# Side-chain fit between a nanobody and Bradysia odorant-binding protein 44

This site on Bradysia odorant-binding protein 44 mixes aliphatic and aromatic side chains with charged and polar groups, spread over helices and loops. A binder has to cover the nonpolar surface without crowding it or stranding polar atoms away from water. All structures and changes in binding described here were predicted, not measured.

Target sequence: MKNYISLILMFVLVANGDQEKWSVRTTRDGLYSYNNCVNKLNIPADDVLKIEKISDPLNRQILECVYNDLGFYTEGIGFRVDRIVQQFGGGPVMENVVTMCIPIGSSDPVADQIIVVEECFRMEKVGGYQE

Starting nanobody (VHH): QVQLQESGGGLVQPGGSLRLSCAASGSTFIFNIMGWYRQAPGKQRELVAAILVGGDTYYADSVKGRFTISRDNAKNTVYLQMNSLKPEDTAVYYCTAKGGLFFFFYWGQGTQVTVSS

The predicted pose of the binder on its target:
């Protein structure tokens, strides 16, 4: 009895913990993730500061790392559409925009998919983007 | 809407100084990279200086030792102190801000800097 209850609680906590671990990311979360990814990838600060285009090969590597770190992309699952929608405030309009931007079923490298997603978010003015 | 508001440009004599400012408004994000580009007539746009949120800086060789970039993260503002100005520094200077949670690129409308006697 006691061991079964402990096992059930542990399974529920692990499953719910994985689902509940993720929460809307703050500005600080994004800044730390970006800096950590730059360091993890051993990219010199000068090279980061020279990035002019979102499509720069270095930017692609950094953003792939950031998307994984922030939980917007998970290996084996793909883009976490529910999390990205929640990050932008939720609702059916945002759900439609995010779903339209995500390249479901793409066989392209993940870093290339992320650039497409980012450009689509910019074009749809997600997150208050202004050119 | 994110807007970059530039100020501090103008006409100055060779050897003079100017301080450019650029404030980002309409954003809850602190940008990973803020910086300055410039474009002289008939020339390609070039990166002048940039600064990471953590303080690391980059300068083009042509401005090292004369220009200093800094930022105030609480005000979402970047500054460019330009000393020992030369006629070849004459250009439209564009403020940039890059990053946030999703790595968007923002550009100001530009401010004219003219170095002439």
């Amino acid at each position: 009895m006691k061991n079964y209850i402990s096992l059930i609680l542990m399974f529920v906590l692990v499953a719910n913990g994985d689902q509940e671990k993720w929460s809307v990311r703050t500005t600080r979360d994004g800044l730390y993730s970006y800096n950590n990814c730059v360091n993890k990838l051993n990219i010199p600060a000068d090279d980061v500061l020279k990035i002019e285009k979102i499509s720069d090969p270095l930017n692609r590597q950094i953003l792939e790392c950031v998307y994984n770190d922030l939980g917007f992309y998970t290996e084996g699952i793909g883009f976490r559409v529910d999390r990205i929608v929640q990050q932008f405030g939720g609702g059916p309009v945002m759900e439609n925009v995010v779903t339209m931007c995500i390249p479901i079923g793409s066989s392209d490298p993940v870093a290339d998919q992320i650039i497409v997603v980012e450009e689509c978010f910019r074009m749809e003015k997600v997150g208050g983007y202004q050119e | 809407q994110v807007q970059l508001q530039e100020s501090g440009g103008g006409l100055v004599q060779p050897g003079g100084s100017l301080r450019l400012s650029c404030a980002a408004s309409g954003s809850t994000f602190i940008f990973n990279i803020m910086g300055w580009y410039r474009q002289a007539p008939g020339k390609q746009r070039e990166l002048v200086a940039a600064i990471l949120v953590g303080g690391d800086t980059y300068y083009a060789d042509s401005v090292k030792g004369r220009f200093t970039i800094s930022r105030d993260n609480a005000k979402n503002t970047v500054y460019l102190q330009m000393n020992s100005l030369k006629p070849e520094d004459t250009a439209v200077y564009y403020c940039t801000a890059k990053g946030g949670l999703f790595f968007f690129f923002y550009w100001g409308q530009g401010t004219q800097v003219t170095v002439s006697s």

Numbering runs sequentially along each chain and follows no antibody scheme. Residues belong to the binder unless marked as the target's. Each trial was made on, and compared with, the working design, meaning the best design up to that point.

## CDR3 and the edge of CDR1

According to the structural model, L101I increased binding to the target. Leucine at this CDR3 position had rested against target Q87, whereas isoleucine also reached target R25 and F72. Nearby, F102 gained target I84 and F105 gained target I51, although F103 lost target N59. Branching closer to the backbone may have seated the loop better at no cost in size. The mutation was carried forward.

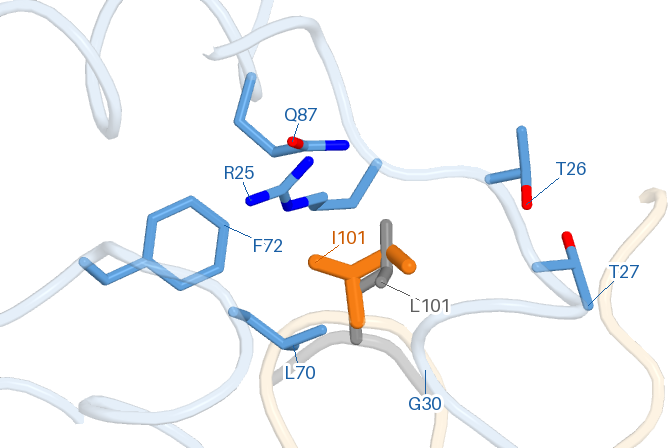
L101I near target R25, F72 and Q87, with the old side chain in gray, the new one in orange and target residues in blue. Only one of the repeated predictions is pictured each time, with dashes for its possible hydrogen bonds; only those that persist from model to model count as bonds in the text.

When F29A+I30N was made in CDR1, predicted binding went up. Alanine kept the contact with target T27 that phenylalanine had made, while asparagine only grazed target L31, which isoleucine had lain against. N32 gained a hydrogen bond to the backbone of target L31, and I33 lost target L49. Shedding hydrophobic bulk may have let the loop settle into that bond, though neither mutation was tested alone. Both entered the working design.

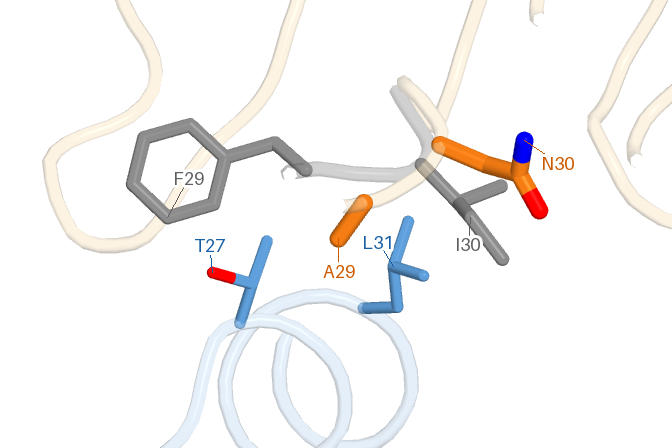
F29A+I30N beside target T27 and L31.

The F103W variant was dropped, as it was predicted to bind far worse. Tryptophan kept this CDR3 position's contacts with target Y34 and L63, added target I54 and N59, and made a backbone hydrogen bond to target E118. However, the N32 hydrogen bond disappeared, as did the contacts of F102 with target I84 and F105 with target I51. In this background, the larger ring seemed to gain its contacts at its neighbors' expense.

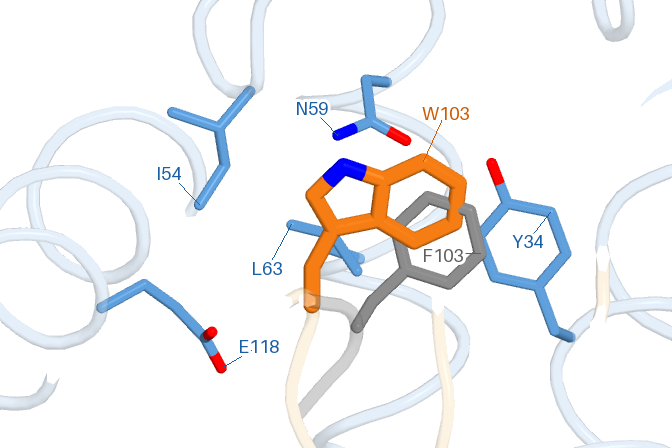
F103W among target Y34, I54, N59, L63 and E118.

It would seem from the model that A29F+N30I+K98L+I101L left affinity far lower. No reliable bound arrangement emerged, so the new contacts could not be read. Three of the mutations restored starting residues, making this the starting design plus K98L. The CDR3 lysine had donated a hydrogen bond to the backbone of target I51, which a leucine side chain cannot do. That loss plausibly added to the cost of undoing the earlier gains, and the variant was set aside.

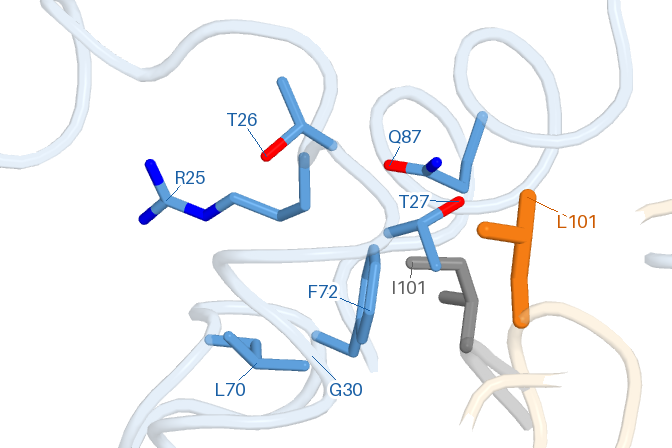
I101L, one of this trial's mutations, near target R25, T26, F72 and Q87.

## CDR2 and the aromatic stretch of CDR3

Relative to the working design, Y58N+F102W was predicted to be strongly detrimental and was not kept. In CDR2, asparagine held on to target L49 but lost target K50, which the tyrosine had also covered. In CDR3, tryptophan retained target F72, Q87, F88 and F121 but lost target Y67 and I84. I101 shifted from target R25 and Q87 toward target V66 and Y67, and F103 lost target Y34. The indole may have been too large for this aromatic pocket, but the smaller residue at 58 could also have been responsible.

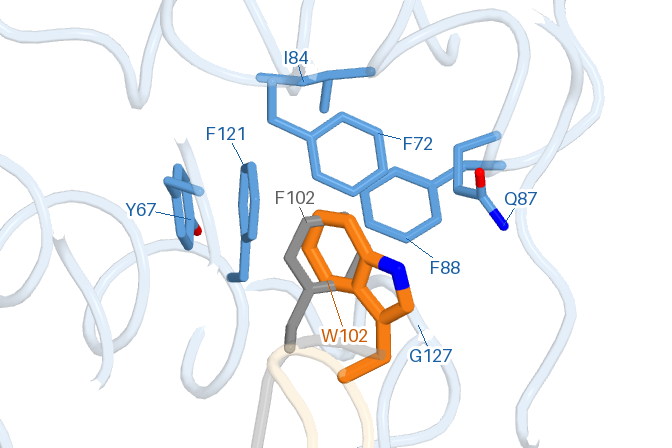
F102W among target Y67, F72, I84, Q87, F88 and F121.

In the structural model, A50N+Y106D sharply decreased binding, and the pair was discarded. A50 in CDR2 had sat against target L49, and Y106 in CDR3 against target Y129. The variant could not be placed with confidence. Putting an amide beside a leucine and replacing an aromatic partner with a carboxylate could each have been costly.

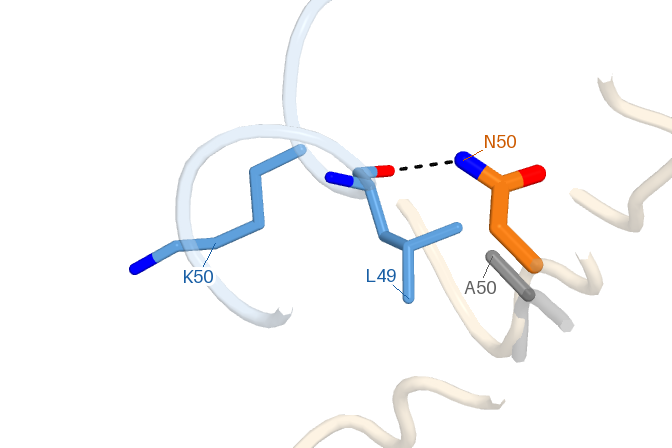
A50N beside target L49 and K50.

With I51L+Y58V+F102R+Y106S, predicted binding fell steeply, and the working design stood. I51 in CDR2 had only brushed target L49, but the other mutations removed rings that met target L49 and K50, the aromatic pocket, and target Y129, respectively. No dependable complex was obtained. Burying arginine's charge among target F72, F88 and F121 was a likely liability, although it was not isolated.

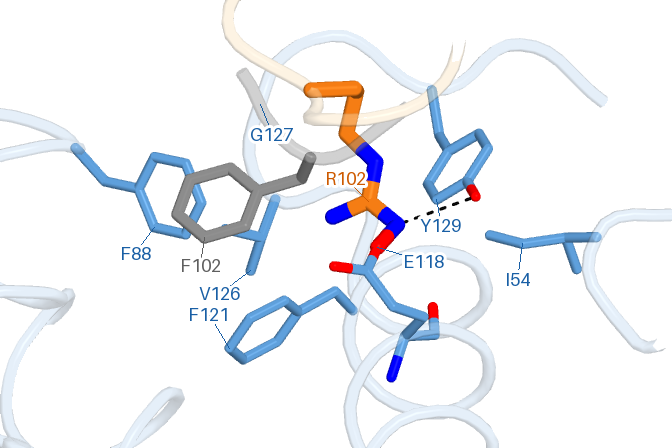
F102R near target F88, E118, F121 and Y129.

The I101F variant was another to drop, with far weaker predicted binding. Phenylalanine kept target F72 and Q87 but exchanged target R25 and T26 for target G30 and L70. F102 gained target E118 while losing target I84 and Q87, and N32 no longer packed against target L31. In these surroundings, the ring appeared to displace neighboring side chains.

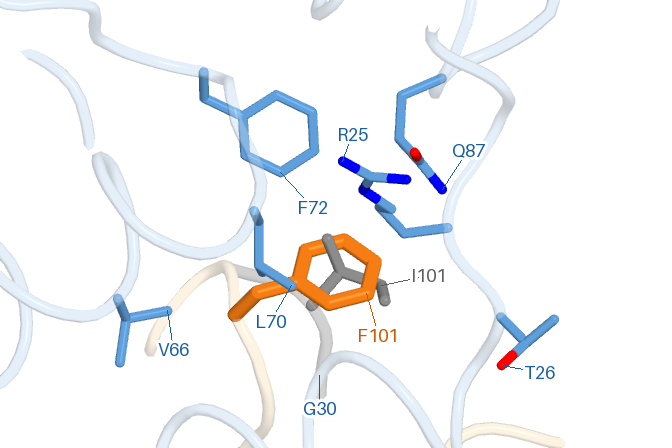
I101F among target R25, T26, G30, L70, F72 and Q87.

## The CDR loops around target residues 30 to 35

N30G+L52N+I101F+F103W appeared to leave predicted affinity higher. Glycine, like asparagine before it, hardly met target L31. In CDR2, N52 traded leucine's contact with target L49 for a hydrogen bond to target N35. F101 lay against target R25, G30, F72, Q87 and F88. W103 hydrogen-bonded to target Y34 and, through its backbone, to target E118, while extending to target I51, K53, I54 and N59. Framework Y37 gained a hydrogen bond to target E52 and V53 reached target Y32, though some CDR1 contacts were lost.

Both I101F and F103W had been strongly unfavorable alone, so their effect depended on context. The two rings may have accommodated each other, or the flexible glycine and the new CDR2 hydrogen bond may have permitted a different seating. All four mutations were carried forward, with no way to apportion the credit.

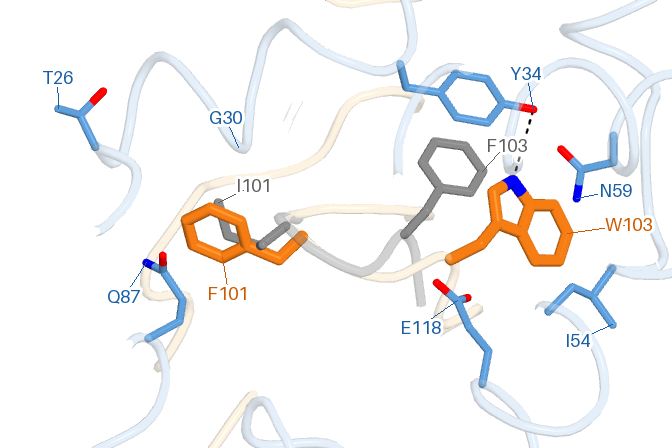
I101F+F103W near target G30, Y34, I54, N59, Q87 and E118.

Against this new working design, N32W was predicted to be beneficial. The CDR1 asparagine had contacted target Y34 and hydrogen-bonded to the backbone of target L31. Tryptophan bonded instead to target S33 and the backbone of target G30, and it lay against target L31, Y34, L63 and V66. The indole probably suited this spot because it could cover nonpolar surface beyond asparagine's reach while still donating a hydrogen bond. It was retained.

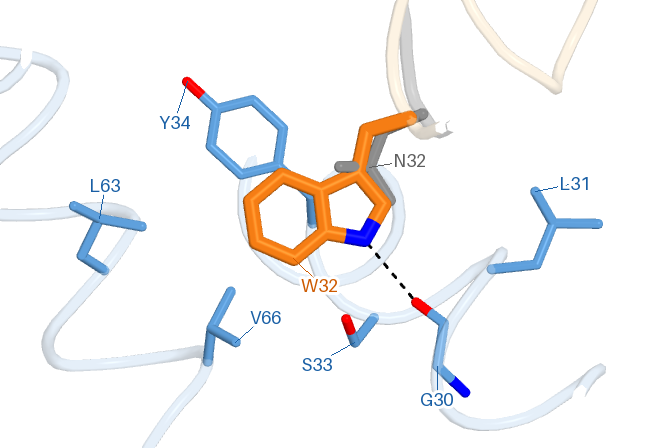
N32W among target G30, L31, S33, Y34, L63 and V66.

## The flanks of CDR1 and the CDR3 pocket

According to the model, F31K+A50L+G100K+F102Y greatly decreased binding, and it was rejected. F31 in CDR1 and G100 in CDR3 had only skirted target L31, A50 had met target L49, and F102 had been enclosed by target Y67, F72, F88, E118, F121, V126 and G127. The variant had no trustworthy placement. Added charge, extra bulk at two small residues and a hydroxyl in the pocket were all possible causes.

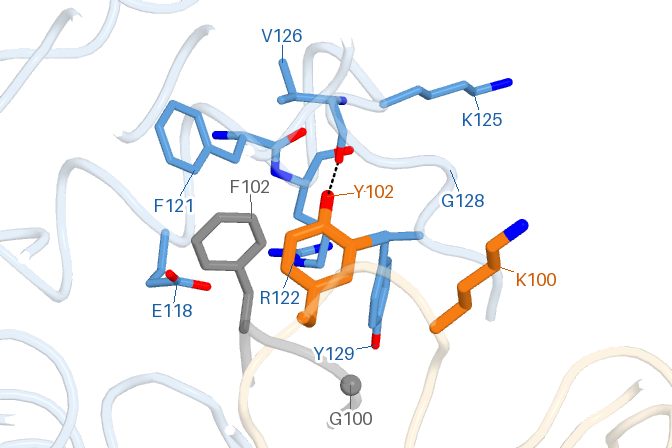
F102Y+G100K near target E118, F121, R122, V126 and Y129.

When A29L+F105Y was introduced, predicted binding went down sharply, and neither mutation was kept. Alanine had lightly touched target T27 and L31, but leucine found no stable partner. In CDR3, tyrosine made only glancing contact with target E52, where phenylalanine had packed. F31 gained target R28, L31 and Y32, but Q1 lost target Q130, and the hydrogen bonds from T28 to target T27 and from W32 to target G30 disappeared. CDR1 seemed to have shifted, though either mutation might have caused this.

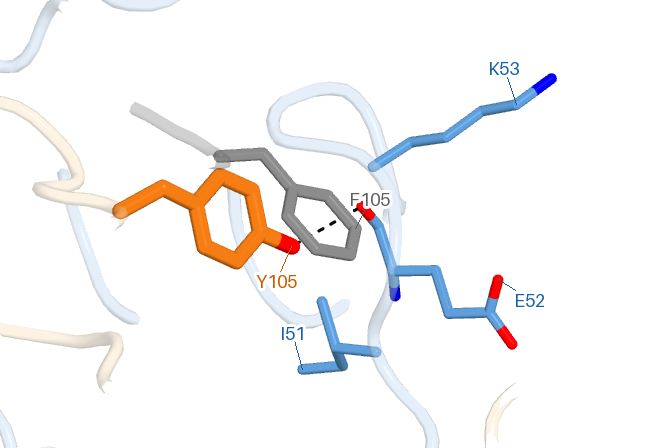
F105Y beside target I51, E52 and K53.

The G30P+F31L+F102Y+Y106F variant was also dropped for much poorer predicted binding. G30 and F31 had been marginal neighbors of target L31, F102 had filled the pocket, and Y106 had met target Y129. With no credible complex, contacts could not explain the result. Proline may have constrained CDR1, or the hydroxyl added at 102 or removed at 106 may have mattered.

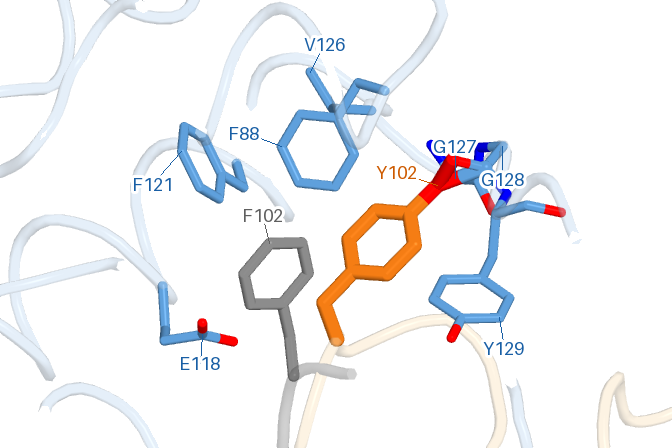
F102Y near target F88, E118, F121 and V126.

It would seem that A29M left predicted affinity about where it was. Methionine made firmer contact with target T27 than alanine had, but the T28 backbone hydrogen bond to the same residue was lost. These changes may have offset each other, and the working design kept alanine.

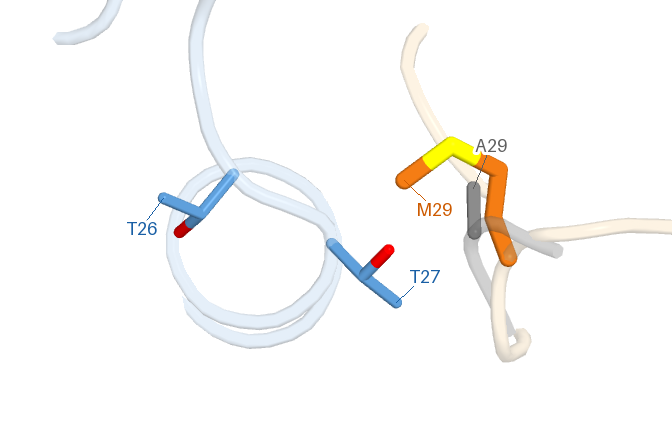
A29M beside target T26 and T27.

A29H+F31W+V53I+F102Y was likely, on the prediction, to be highly detrimental and was not adopted. The mutations enlarged two CDR1 residues at the margin of target L31, lengthened the CDR2 valine that met target L31, Y32 and N35, and added a hydroxyl in the pocket. The binding mode was left unresolved. Every variant containing F102Y fared badly, which cast suspicion on it, but each also carried other mutations.

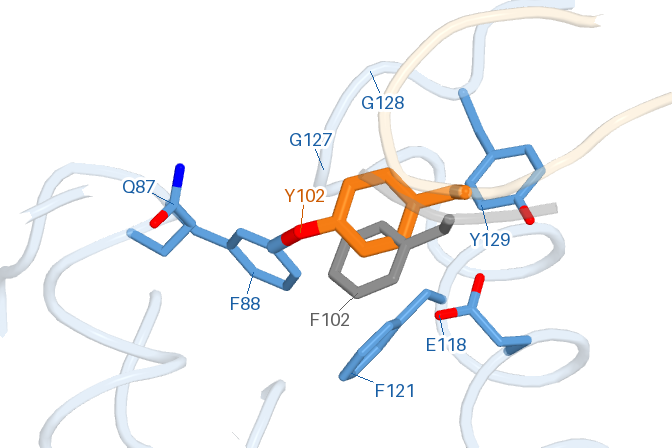
F102Y near target Q87, F88, E118 and F121.

## What the site favors

The best design overall was the one obtained with N32W. It differed from the start by F29A+I30G+N32W+L52N+L101F+F103W, had a confidently modelled interface and was predicted to bind far better.

Final sequence: QVQLQESGGGLVQPGGSLRLSCAASGSTAGFWIMGWYRQAPGKQRELVAAINVGGDTYYADSVKGRFTISRDNAKNTVYLQMNSLKPEDTAVYYCTAKGGFFWFFYWGQGTQVTVSS

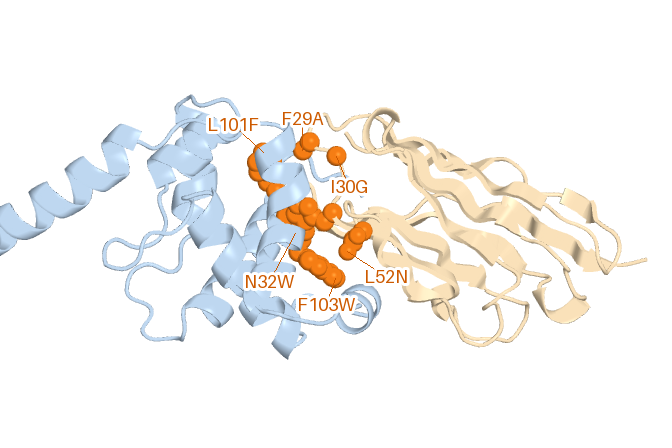
The whole final complex, with the target in pale blue, the binder in pale orange and side chains that differ from the start as orange spheres.

The predictions favored an aromatic CDR3 at the center of the interface. F101 and F102 met the target's F72 and F88 region, W103 reached target Y34, I54 and L63, F104 and Y106 met target Y129, and F105 met target E52. The larger rings at 101 and 103 were favored only when introduced together, alongside G30 and N52. In CDR1, the clearest preference was for tryptophan at 32, combining nonpolar coverage with hydrogen bonding, while extra bulk at 29 brought no benefit. Around this core, the favored design placed polar side chains where they had partners: K98 with the backbone of target I51, N52 with target N35, and Y37 with target E52. A small A50 and an aromatic Y58 covered target L49.

The predictions argued against enlarging 101 or 103 in isolation. They also disfavored variants that replaced F102 with a larger, hydroxylated or charged residue, or that altered A50, Y58, K98, F105 or Y106, although those warnings rest on combined mutations.